Researcher: What surface is this nanobody to cover? The target is a transglycosylase from Paenibacillus alvei, or possibly one domain of it.

Target sequence: MNCTCNQCKHEFDIDVQSRVLFDDVEEMYFTCPKCSEHYRVTVSNTDIRKKIKQIQKATADGNVNRMKKLKKQVNKMVEDLKEEVKNHG

Starting nanobody: QVQLQESGGGLVQAGGSLRLSCAASGSAFNFDMLTWYRQAPGKQREWVATMLSDGTTYYASSVEGRFTLSRDNAKNTVYLQMNSLKPEDTAVYYCNLLEFLQSYWGQGTQVTVSS

In silico complex, binder last:
């Protein structure tokens, strides 16, 4: 998506990037390339990433009940991972 | 599929207030990121405010102190409270939702602030 950074008015495409924080834990983020404003999108680990793929499949299959169940599980897993990230280090 | 609906726009006098809503259907209770943008005719789209998944909020300097984000997880809705509105706030306001690394846009809601 092409957008303009309101802080510095630089026009850029959102480019979600990832970095390893520790072990299998990744941060997904993007930055304004001019002013370096950092936007954390989410954190994930291997199990979370697998479940996200399962959500995508359930959505494509039209399996609404499975999709909703998986989304609740992933949200809980992300909340727990955020606490683990906070306590690490 | 996530469906977004903006609402709450309208015509208001300068100094007035409006509350915009961005309601998501099919979304889980927690999104990764929700951002409000606005676009006036003939101008580039402008970032207004962002709420991150942990509740952290950021505001453009032009609206800081006047606009406030809040959320109602039970309704899967984020609100943009706009106070002390000025004619330069006139624009179509759009919400963008990032959920499980997928981006979704609403259709926009018109805000018109008359002097």
């Amino acid at each position: 998506m092409n957008c303009t950074c309101n802080q510095c008015k630089h026009e850029f495409d959102i480019d979600v990037q990832s970095r390893v924080l520790f072990d299998d834990v990744e941060e997904m983020y993007f930055t304004c390339p001019k002013c370096s404003e950092h936007y954390r999108v989410t954190v994930s680990n291997t199990d979370i990433r697998k479940k996200i793929k399962q959500i995508q499949k359930a959505t494509a299959d039209g399996n609404v009940n499975r999709m909703k169940k998986l989304k609740k599980q992933v949200n809980k897993m992300v909340e727990d991972l955020k606490e683990e990230v906070k306590n690490h280090g | 599929q996530v469906q977004l609906q903006e609402s709450g726009g309208g015509l208001v006098q300068a100094g007035g207030s409006l509350r915009l809503s961005c309601a998501a259907s099919g979304s889980a209770f927690n999104f990764d990121m929700l951002t409000w943008y606005r676009q006036a005719p003939g101008k580039q789209r402008e970032w207004v405010a962002t709420m991150l998944s942990d509740g952290t909020t950021y505001y453009a300097s032009s609206v800081e102190g006047r606009f406030t984000l809040s959320r109602d997880n039970a309704k899967n809705t984020v609100y943009l409270q706009m106070n002390s509105l000025k004619p330069e706030d006139t624009a179509v306001y759009y919400c963008n939702l990032l959920e499980f690394l997928q981006s979704y846009w609403g259709q926009g809601t018109q805000v018109t602030v008359s002097s």

Modeller: The surface combines strands and loops in the first half of the target chain with helices in the second. All structures here are predictions, and every binding outcome is computed from them rather than measured. The starting nanobody has no reliable pose. Numbering is sequential along each chain, without an antibody scheme.

Researcher: Gain, loss or no change from G26R in the binder's CDR1?

Modeller: No change is predicted. A long, positive side chain replaces a flexible glycine, but the pose stays uncertain.

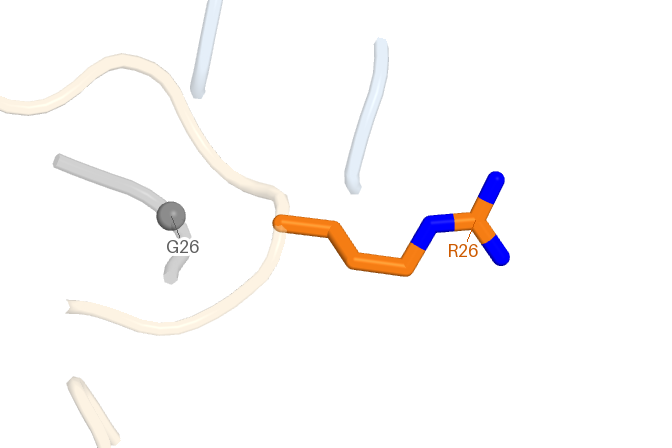
G26R, old binder overlaid on the new pose, with the old side chain gray and the new orange; target residues, blue in close-ups, are too distant to appear. In every panel, a dashed line is a polar contact in that particular model; the description keeps to bonds found in a majority of the models.

Researcher: What is the expected binding outcome of S53D in CDR2?

Modeller: Likely comparable to the start. Trading a hydroxyl for a negative charge leaves the placement unresolved.

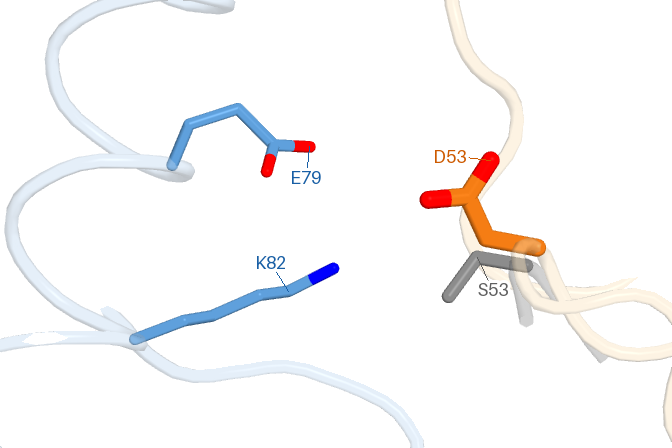
S53D with target E79 and K82, old binder overlaid on the new pose.

Researcher: Will D54N, next door, let the binder engage more strongly?

Modeller: No, about as strongly in the prediction. The swap removes a charge while keeping the shape, and no dependable pose emerges.

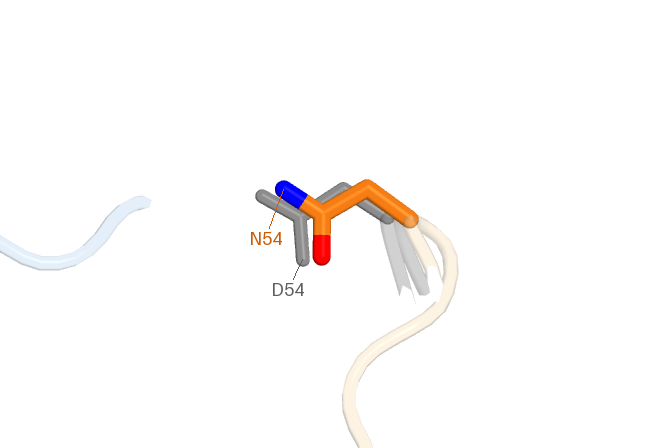
D54N, old binder overlaid on the new pose, with no target residue nearby.

Researcher: How would binding shift with F29N in CDR1?

Modeller: It would probably not shift. A small amide replaces the aromatic ring and makes no lasting contact with the target.

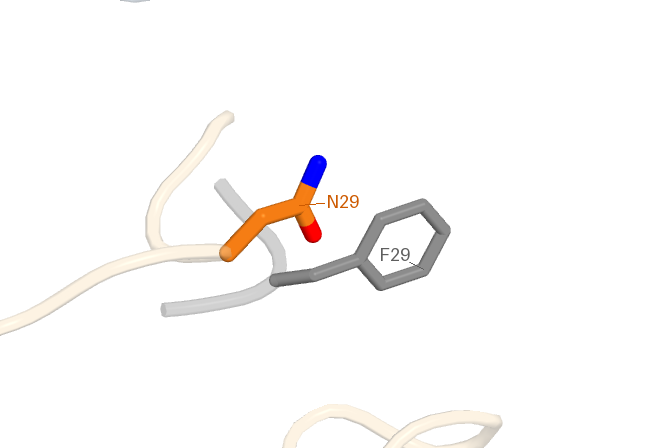
F29N, old binder overlaid on the new pose, with no target residue in range.

Researcher: Gain, loss or no change from D54I?

Modeller: A predicted loss. A branched hydrocarbon may suit this loop position less than aspartate or asparagine, but both poses are too uncertain for contacts to explain it.

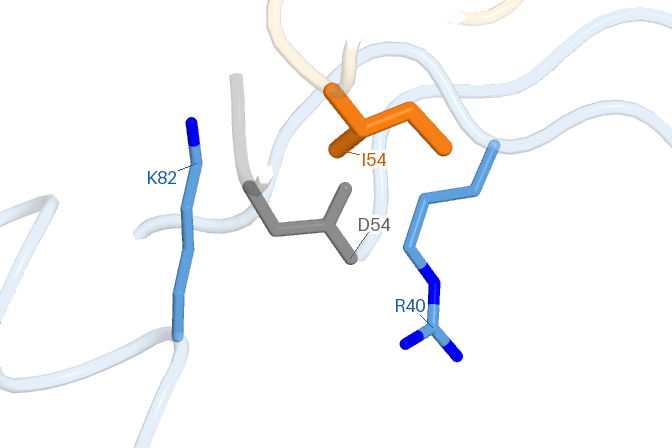
D54I with target R40 and K82.

Researcher: What is expected of Y59Q in CDR2?

Modeller: Binding is likely comparable. With glutamine replacing the ring, the pose remains unsettled, so the start is still the best design so far.

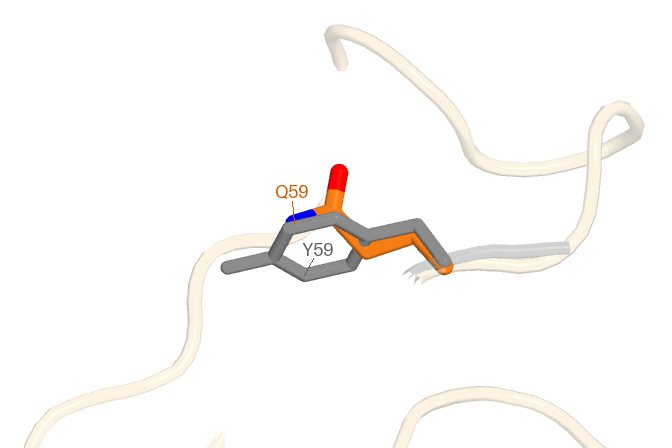
Y59Q, old binder overlaid on the new pose, with no target residue close by.

Researcher: Will Y58F, also in CDR2, make it engage more strongly?

Modeller: Yes, far more strongly, the prediction says. The binder now has a defined pose, with F58 against target C3, N6, F30 and Y39. Only a hydroxyl is removed, so I infer that this largely hydrophobic patch disfavors burying that polar group. This mutant becomes the best design so far, and Y58F carries forward.

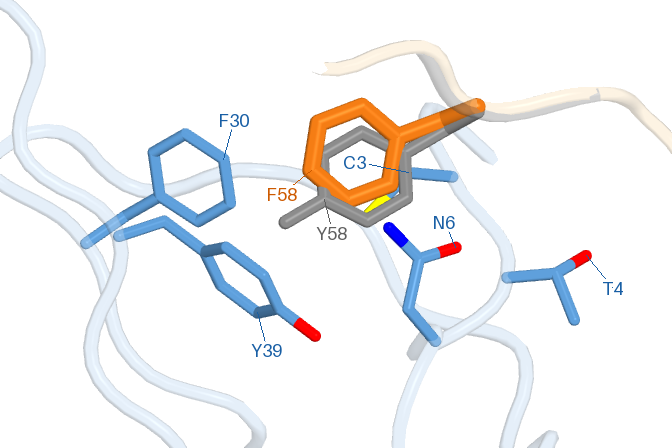
Y58F with target C3, T4, N6, F30 and Y39, old binder overlaid on the new pose.

Researcher: How would binding shift if that design took on L52Y in CDR2?

Modeller: It would likely weaken greatly. L52 rests on target F30, and tyrosine reaches both F30 and Y39. Elsewhere, binder M33 and Y37 gain contacts with target M1, and D32 moves from target T42 to V41. But binder W47 loses M1, and T57 loses its backbone hydrogen bond to target N6. The larger ring may push the interface out of register.

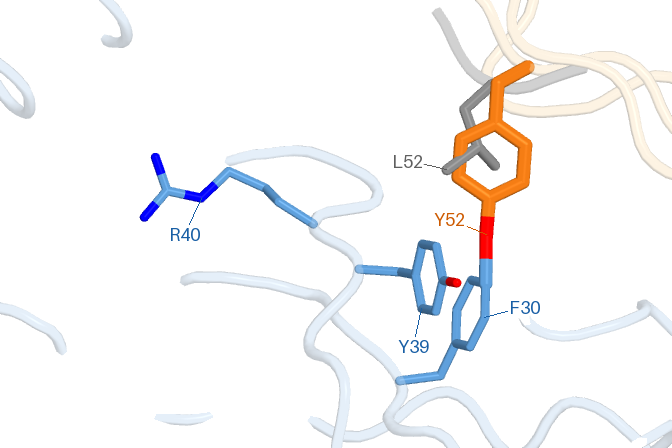
L52Y with target F30, Y39 and R40.

Researcher: Gain, loss or no change from F100K in CDR3?

Modeller: A loss, as modelled. F100 lies against I52, I55, K71, V74 and N75 on the target's helices, and lysine keeps only I52 and V74. It probably covers this mostly nonpolar surface less well, and it brings a positive charge near target K71.

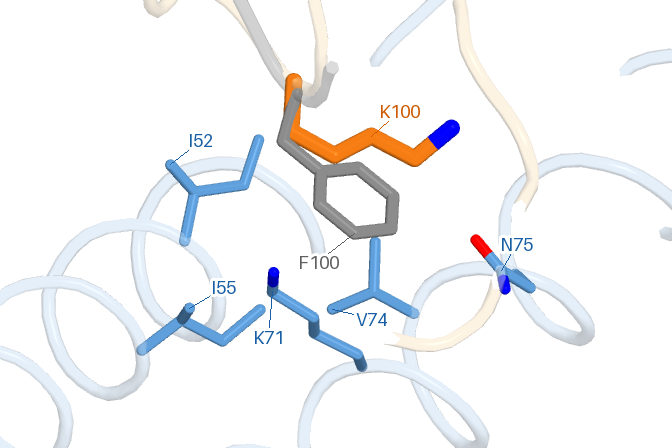
F100K with target I52, I55, K71, V74 and N75.

Researcher: What binding outcome is expected from F58I?

Modeller: Likely comparable to the best design so far, which keeps F58. Isoleucine retains target C3, F30 and Y39 but loses N6. Binder L52 moves from target F30 to Y39, while M33 picks up V41 and W47 picks up I14. The patch apparently accepts a nonpolar side chain without a ring.

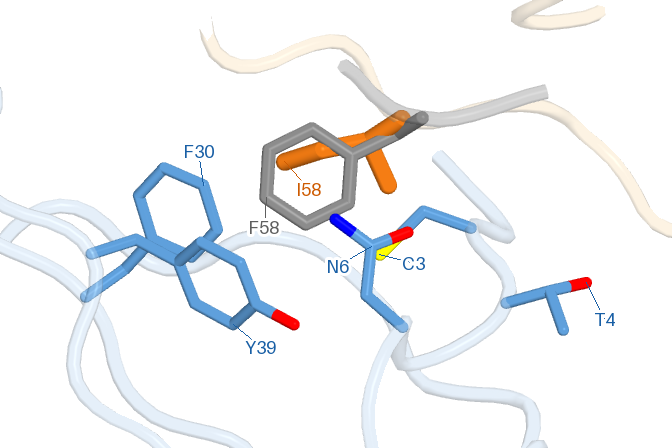
F58I with target C3, T4, N6, F30 and Y39.

Researcher: Will F100G strengthen engagement?

Modeller: No, weaker binding is predicted. Glycine only grazes target I52, giving up the ring's broad contact with the helices. Binder L101 reaches I52 and M33 reaches V41, seemingly without compensating. Together with lysine, this suggests that position 100 needs hydrophobic bulk.

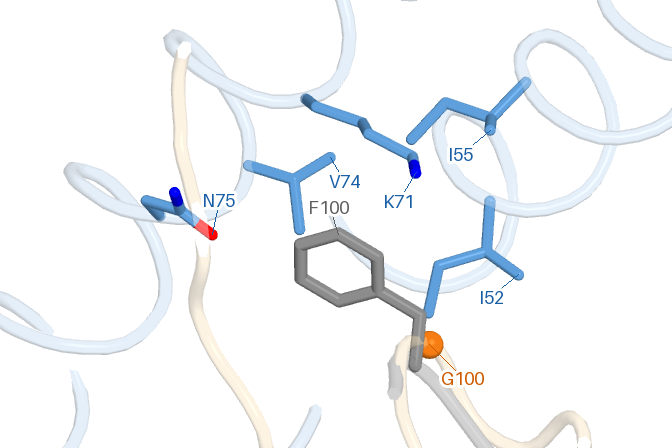
F100G with target I52, I55, K71, V74 and N75.

Researcher: How would binding shift with L52E?

Modeller: It would likely weaken sharply. Glutamate touches target F30 just as leucine does, and binder M33 gains target V41, so the contacts alone don't explain it. The cost may come from holding a carboxylate away from water against an aromatic ring.

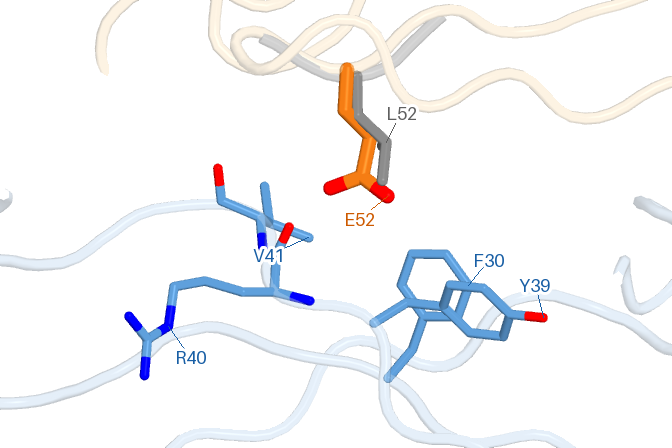
L52E with target F30, Y39, R40 and V41.

Researcher: Gain, loss or no change from T50P in CDR2?

Modeller: The prediction is a loss. T50 has no stable target contact, and proline merely brushes target I14. Binder W47 leaves target N2 and C3 for I14, and L52 loses F30, although E46 reaches M1 and E64 hydrogen-bonds to T4. Proline restricts the backbone and lacks an amide hydrogen, so it may distort the support for neighboring contacts.

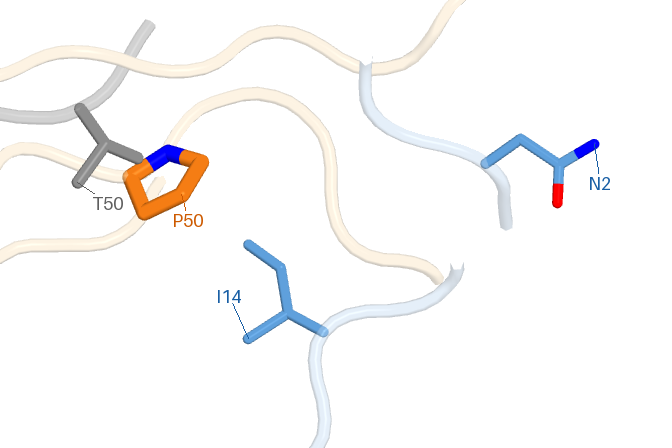
T50P with target N2 and I14.

Researcher: What is the expected outcome of F58M?

Modeller: Binding is likely improved, and methionine carries forward in the new best design so far. It keeps target C3, F30 and Y39 and loses N6. Binder W47 exchanges target M1 for T4, L52 moves from F30 to Y39, and Y59 loses its backbone hydrogen bond to T4. Isoleucine touches the same residues as methionine, so those contacts don't explain the advantage. Perhaps a flexible, unbranched chain fits the patch more closely.

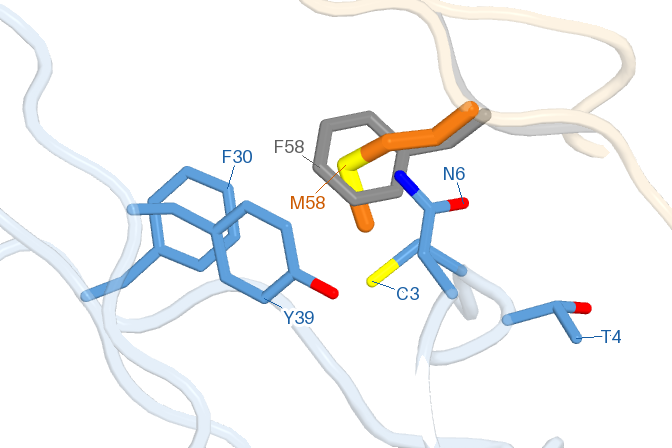
F58M with target C3, T4, N6, F30 and Y39.

Researcher: Will D32Q in CDR1 make that design engage more strongly?

Modeller: No, less strongly, by prediction. Both side chains touch target T42. Binder L101 gains target I52, but S53 loses its hydrogen bond to K82 and E99 stops packing against K71. The longer, neutral side chain may unsettle the loops along these lysine-rich helices.

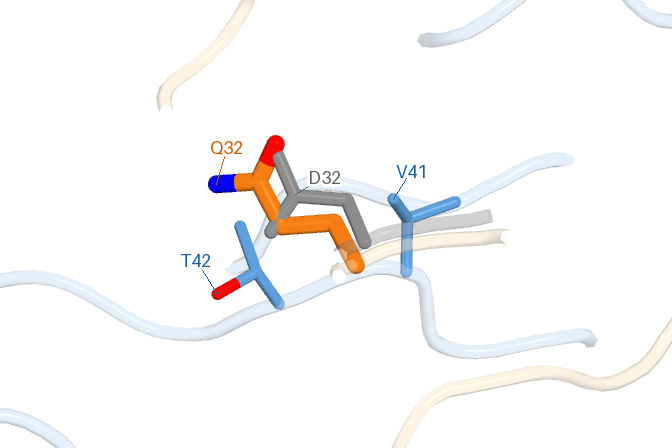
D32Q with target V41 and T42.

Researcher: How would binding shift with L52P?

Modeller: It would probably weaken. Leucine now sits against target Y39, whereas proline just skims R40 and V41, with binder M33 also reaching V41. Proline seems too short or too rigid to do leucine's job.

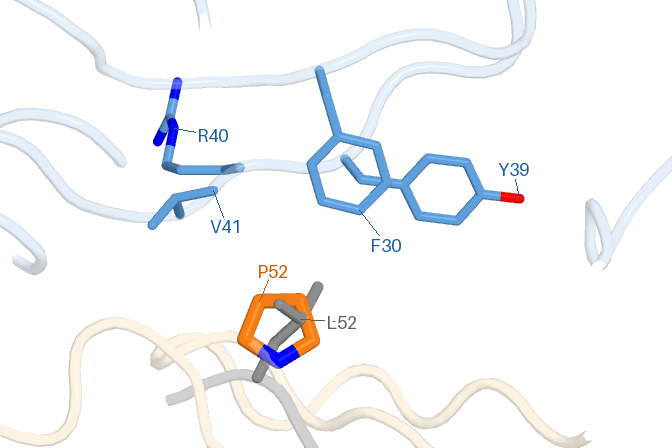
L52P with target F30, Y39, R40 and V41.

Researcher: Which design is best overall?

Modeller: The one that differs from the start only by Y58M. It has a confident modelled interface and far better predicted binding.

Final sequence: QVQLQESGGGLVQAGGSLRLSCAASGSAFNFDMLTWYRQAPGKQREWVATMLSDGTTMYASSVEGRFTLSRDNAKNTVYLQMNSLKPEDTAVYYCNLLEFLQSYWGQGTQVTVSS

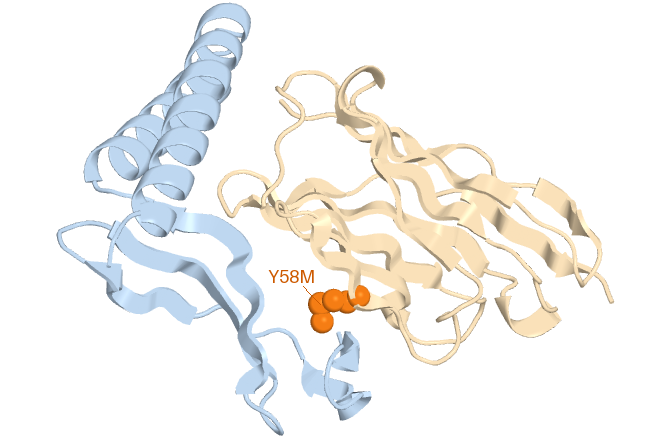
The final complex, target pale blue and binder pale orange, with the changed side chain as orange spheres.

Researcher: So what does this target want from a binder?

Modeller: The predictions favor hydrophobic side chains on two patches. Against target C3, F30 and Y39, binder position 58 does best with methionine, followed by phenylalanine or isoleucine, and leucine suits nearby position 52. Against target I52, I55, K71 and V74, position 100 favors the broad ring of phenylalanine.

Around these, binder D32 meets target T42, and framework W47 covers N2, C3 and T4. Binder E64 and E99 form salt bridges with target K9 and K71, while S53 and the T57 backbone hydrogen-bond to K82 and N6. Those pairings are modelled, but no swap isolates their value.

The predictions argue against tyrosine at 58, a ring or negative charge at 52, proline at 50 or 52, lysine or glycine at 100, and glutamine at 32. Isoleucine at 54 also looks unfavorable, though on an uncertain pose.